Client: Which surface of the target does this nanobody cover? The target is a DUF3194 domain-containing protein from Ignisphaera aggregans.

Target: MPGEKNKKYKEFIGLDLKFFSDENIIEIIKIIENSIRNDLNQILGLRSDEYTITVGVEVDEELRISIDLDVKAYLHGKINLYDILDKVIDHAFNTVKIYLKQFTRRNKITNSHSKEYNNFDT

Starting nanobody: DVQLVESGGGSVQAGGSLRLSCAASGKTVRILTMGWFRQAPGKEREGVAAGQTISGRTYYADSVKGRFTVSLDNAENTVYLQMNSLKPEDTALYYCAASTQVYTGTIKASNFNYWGQGTQVTVSS

The two are predicted to dock like this:
């Protein structure tokens, strides 16, 4: 088939969601969309009208996120486009995971304004 | 438990307009996405339009862009579908649907938890 799809689902456990707000949900979606758009543009040269990102965010006792990526453009030879989409989705999840560190039960060490970056090279 | 109550279906000639509405009641969970699906006889149910309750962001199937407008009234827990420039291929049973997730992108039936009874829209040439 022309194009390719990949879908992944993750549950994020061990979070304290007491102060998790609507603004956090909106930000998670922005993070995912921006990460995928940047990666697809840099890796494959795709424009935003050549794919569809479907994101689902559910907040219950735990945070559940699904990412469905559907590339509609037929690019060339299908040199493992599925594997590229797999890595693009994984990168988006990893970026969200960094954002979610503020909601772990770990103490937010505020003496670590640099810990928003987790090291000096952020 | 959530109940979705729809209204506004009917018959109209091609080029005409209809407005559907759907109110959610009996909510024991927070509804974060509301939208509309349709199903013509012998065809799969397809997503038409949806909106996020927390952001107001809306999205549409390509076949209805520019002709249909979804809108939300969060105070009344109500979703509307304004259907303009109707075509015979818009003839279908239209369902209101709601989700406990915030969704963006493709409107898929599997992402919606609650469904209305459906209201018939018939567009004659």

Consultant: It covers a helix and the neighboring strands. Binder V102 and T104, in CDR3, pair their backbones with target V57 and V55. On the target helix, I25, I26 and I29 offer nonpolar contacts, while D22 and E33 form salt bridges with binder R30 and R57. Numbering is sequential along each chain. All structures and binding effects here are computed predictions, not laboratory measurements.

Client: With that as the baseline, what does S55G+V102F do?

Consultant: It is predicted to diminish binding. Glycine loses the contact with target I26. Phenylalanine leaves target I25, and its backbone bond moves from target V57 to V55. The ring may be too bulky for the original pairing, though either change could be responsible.

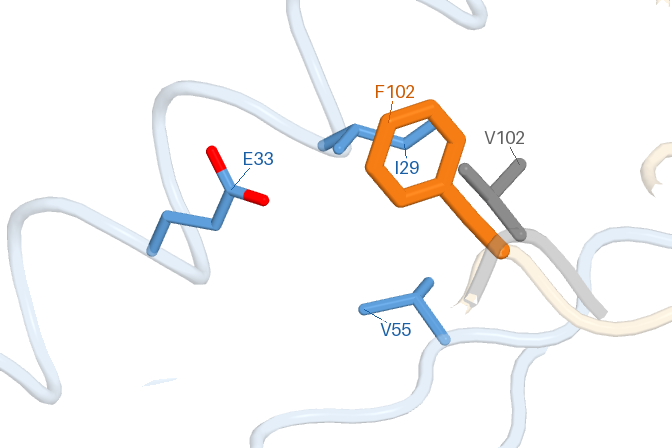
V102F near target I29, E33 and V55, with the old binder laid onto the new pose (old side chain gray, new orange, target blue). In every panel, a dashed line is a polar contact in that particular model; some don't hold up in repeat predictions, and the text doesn't count them.

Client: What about T104Y?

Consultant: Expect a weaker binder. Tyrosine hydrogen-bonds to target E33, but its backbone pairs with target I53 instead of V55. The pose shifts and binder V102 leaves target I25, suggesting that the ring fits only at its neighbors' expense.

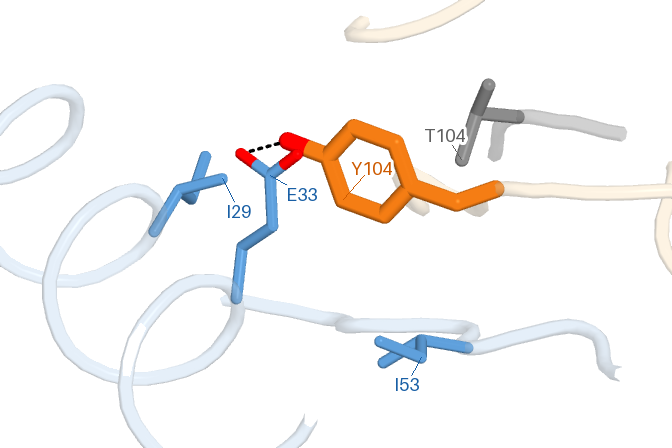
T104Y near target I29, E33 and I53, with the old binder laid onto the new pose.

Client: And I54F+T104I?

Consultant: The pair is computed to be unfavorable. Phenylalanine keeps the same helix contacts. The new isoleucine rests against target I29, E33 and V55 but lacks threonine's backbone bond to V55, a plausible cost that this round cannot isolate.

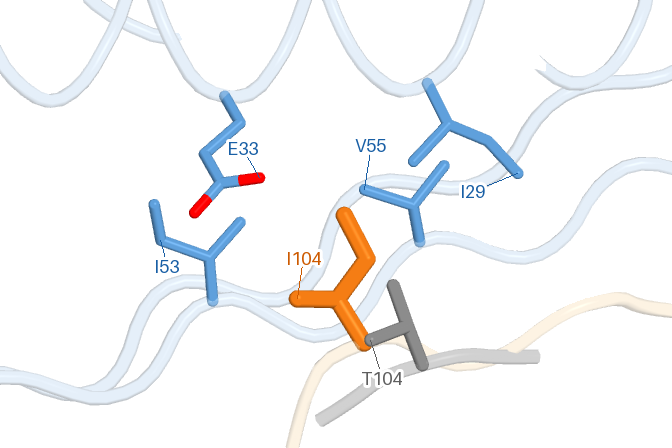
T104I with target I29, E33, I53 and V55.

Client: How does T106R+K108R fare?

Consultant: It is predicted to boost binding and becomes the baseline. Binder R106 keeps the backbone bond to target T54 and trades threonine's other hydrogen bond for a salt bridge with target D70. Binder R108 preserves the bridge to target D68. Engaging both acids apparently outweighs having the target's positive K5 and K72 nearby.

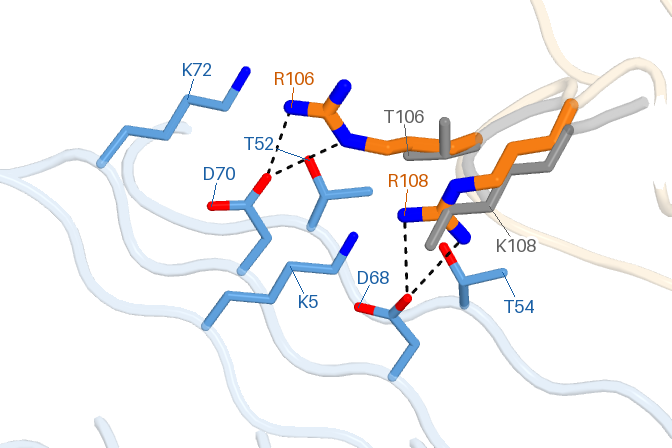
T106R+K108R with target K5, T54, D68, D70 and K72.

Client: What happens with I54G+S55G?

Consultant: That design is far less likely to bind, by the model. Without these side chains, CDR2 loses most of its hold on target D22, I25 and I26, and glycines may also loosen the loop. Some new contacts form nearby, but binder R108 loses its bridge to target D68.

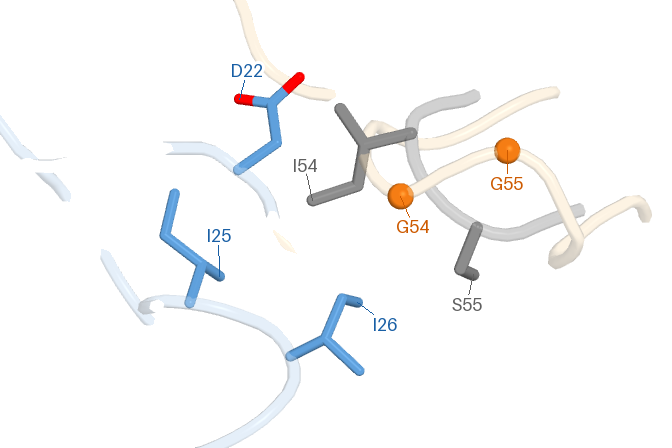
I54G+S55G with target D22, I25 and I26.

Client: And V102N alone?

Consultant: It is predicted to destabilize the complex greatly. Valine nestles against target I25 and I29, where a polar amide is probably a poor match. No reliable pose emerges, so the new contacts are unknown.

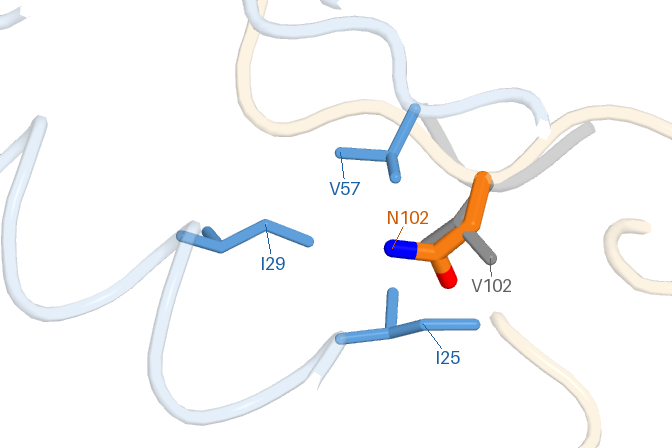
V102N laid onto the earlier design's pose, near target I25, I29 and V57.

Client: What does V102Q give?

Consultant: A much weaker binder is expected. Glutamine still touches target I29 but loses I25 and the backbone bond to V57, while binder T104 loses its pairing with target V55. This suggests that a compact, nonpolar side chain here supports the whole strand pairing.

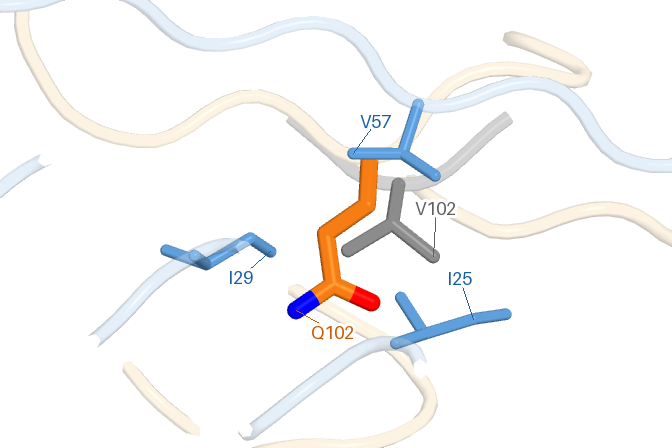
V102Q with target I25, I29 and V57.

Client: How about L32R, in CDR1?

Consultant: The change is computed to be favorable and joins the baseline. Leucine has no lasting target contact, whereas arginine forms a salt bridge with target D22, presumably helped by its reach and charge. Binder Q101 also moves its hydrogen bonding from target E58 to D60 and the V59 backbone, and binder Y103 now bonds to E58.

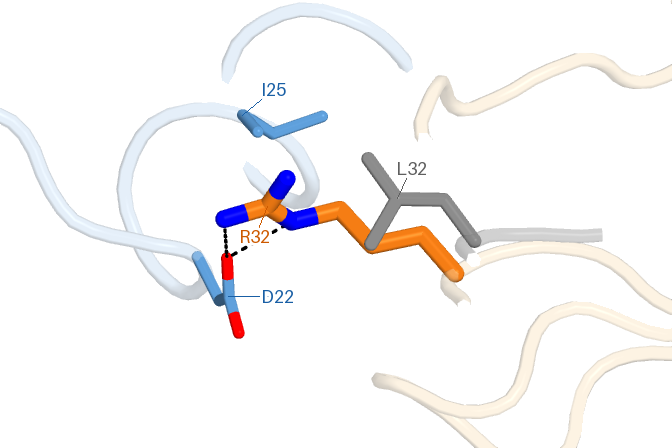
L32R with target D22 and I25.

Client: What comes of R30Y+V102I?

Consultant: It is predicted to diminish binding sharply. Tyrosine removes a charge that pairs with target D22, and isoleucine adds bulk beside target I25. The binder cannot be placed with confidence, so contacts cannot tell which matters.

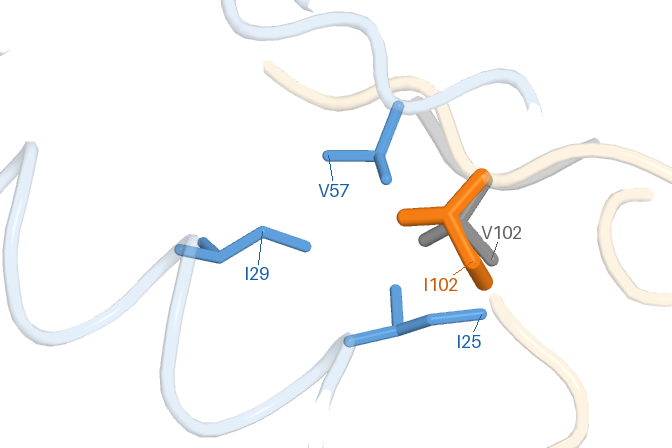
V102I with target I25, I29 and V57.

Client: And Q52L+N113G?

Consultant: This pair is predicted to stabilize the complex, and both changes carry forward. Leucine, like glutamine, only grazes target I29, and binder position 113 makes no stable contact either way. Binder T104 now leans on target I29 instead of V55 and adds a hydrogen bond to the V55 backbone. The changed residues' own contacts do not explain the gain.

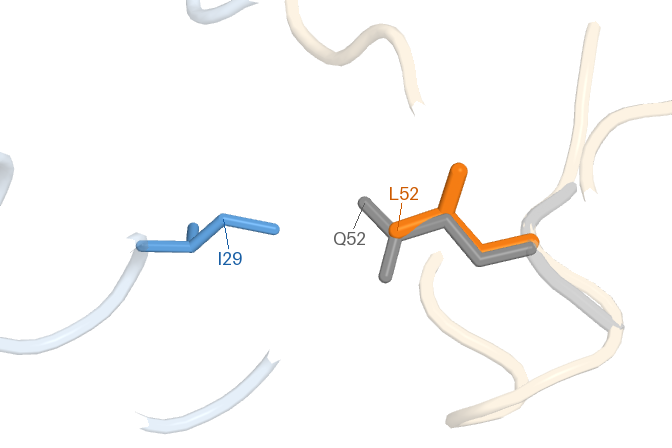
Q52L with target I29.

Client: What does R32Y+Q101A do?

Consultant: It is computed to be about neutral, so the baseline stays. Tyrosine gives up the bridge to target D22, and alanine keeps contact with target E58 but loses the bonds to V59 and D60. The contacts leave unexplained why this costs so little.

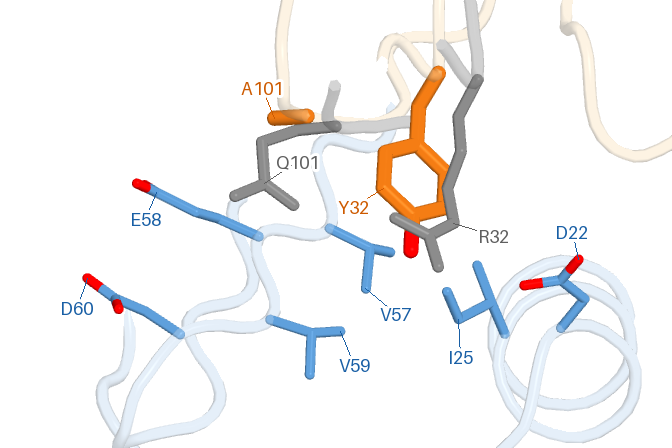
R32Y+Q101A with target D22, I25, E58, V59 and D60.

Client: How does V102T+Y103K compare?

Consultant: By the model, it is much less likely to bind. Threonine retains valine's contacts but brings a hydroxyl to a nonpolar site. Lysine stays against target G56 yet loses E58, despite their opposite charges, and binder Q101 loses its bonds to target V59 and D60. Either change could contribute.

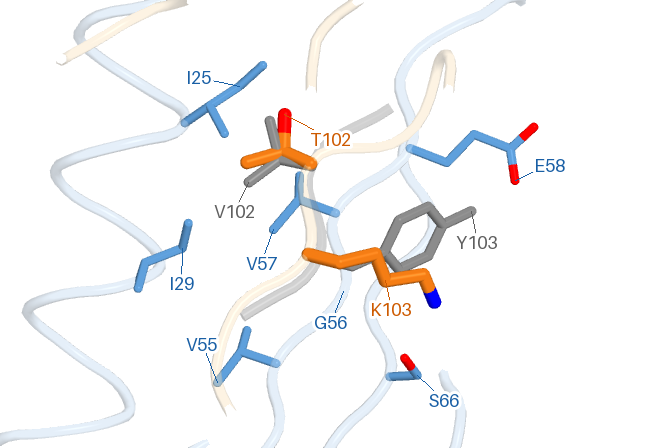
V102T+Y103K with target I25, I29, G56, V57 and E58.

Client: And Y59M+Y103F?

Consultant: That is computed to be strongly unfavorable. Methionine loses a faint contact with target E33. Phenylalanine keeps target G56 but no longer holds E58, and binder Q101 and T104 lose hydrogen bonding too. The hydroxyl of binder Y103 may matter, although the accompanying change clouds that inference.

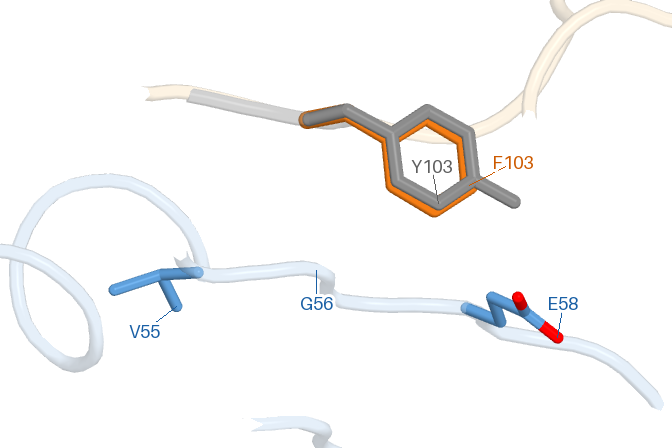
Y103F with target V55, G56 and E58.

Client: What about R30G+V102I?

Consultant: It is expected to be a weaker binder. Glycine forfeits the bridge to target D22, while isoleucine keeps valine's contacts with target I25 and V57. The lost charge is a plausible cause, but V102I never appears alone and cannot be assumed harmless.

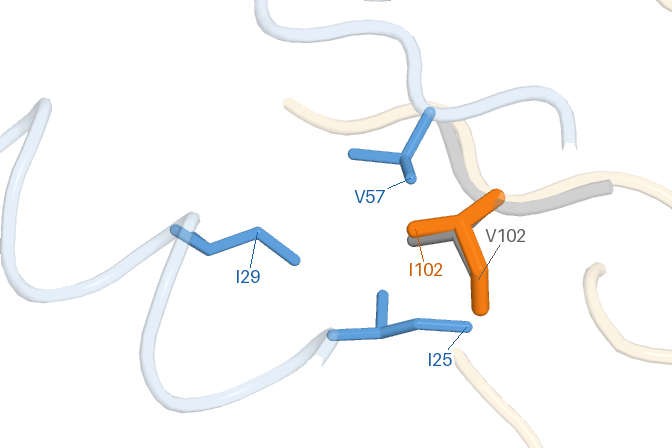
V102I beside target I25, I29 and V57.

Client: How does the round with R32Y+Q101G go?

Consultant: Predicted binding is about unchanged, and the baseline stands. Tyrosine merely brushes target D22 and I25, and glycine loses the bonds to target V59 and D60. Both original side chains seem replaceable in this setting, at least together.

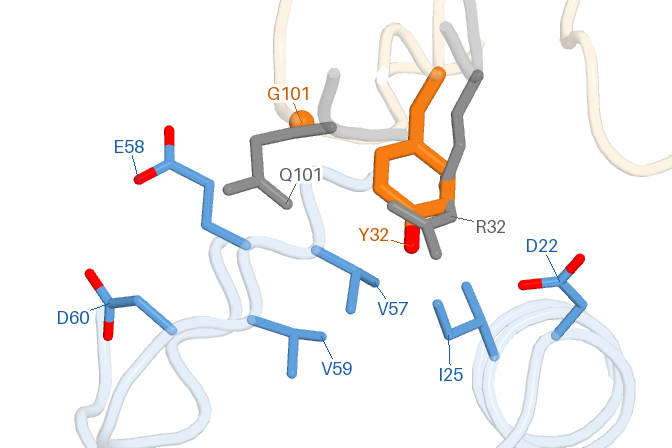
R32Y+Q101G with target D22, I25, V57, E58 and D60.

Client: And G105S+R108Y?

Consultant: It is about as likely to bind, by the model, and is not kept. Where glycine hardly reaches, serine bonds to the backbone of target I53 and contacts T54. Tyrosine loses the bridge to target D68, so gains and losses may cancel.

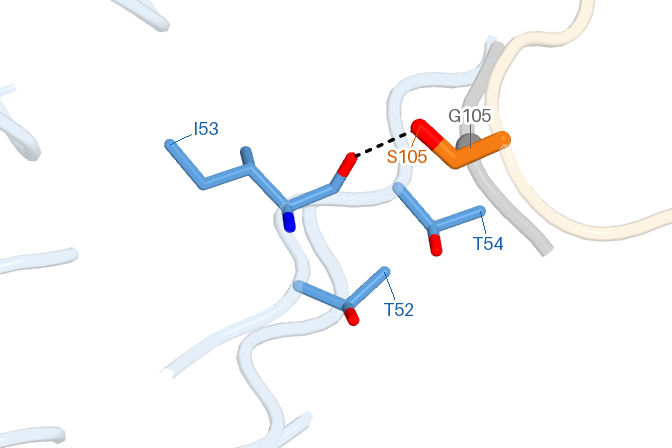
G105S with target T52, I53 and T54.

Client: What does I54T+R108Y do?

Consultant: The computed effect is roughly neutral, leaving the baseline in place. Threonine keeps target D22 and I26 but loses I25. Tyrosine replaces the salt bridge to target D68 with a hydrogen bond and lies against target T54, which may compensate.

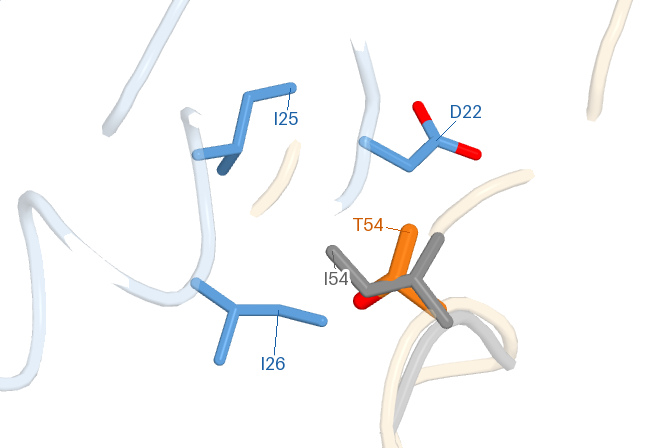
I54T with target D22, I25 and I26.

Client: Which design comes out best overall?

Consultant: The one carrying L32R+Q52L+T106R+K108R+N113G. It is expected to be a far stronger binder than the start, and its interface is predicted with confidence.

Final nanobody: DVQLVESGGGSVQAGGSLRLSCAASGKTVRIRTMGWFRQAPGKEREGVAAGLTISGRTYYADSVKGRFTVSLDNAENTVYLQMNSLKPEDTALYYCAASTQVYTGRIRASNFGYWGQGTQVTVSS

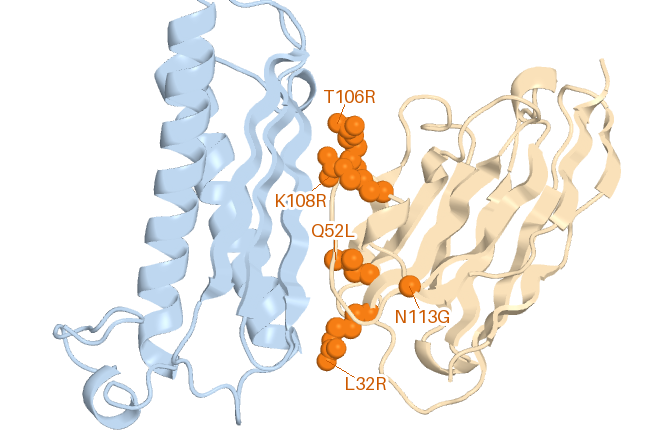
The whole final complex, with the target pale blue, the binder pale orange and side chains that differ from the start as orange spheres.

Client: So what does this target want from a binder?

Consultant: The predictions favor a CDR3 paired with the target strand at V55 and V57, using compact, nonpolar valine at binder position 102 and small threonine at 104. They disfavor amides at 102 and tyrosine at 104. Paired changes also suggest keeping binder Y103 for its bond to target E58.

Around that core, they favor arginines facing acids: binder R30 and R32 at target D22, R106 at target D70 and R108 at target D68, though 32 and 108 tolerate tyrosine in the pairs tried. Binder R57 bridges to target E33 but is never varied, and binder L52 and G113 are favored together for unclear reasons. Against the helix, the predictions favor keeping side chains at binder positions 54 and 55, such as isoleucine and serine, and avoiding a pair of glycines.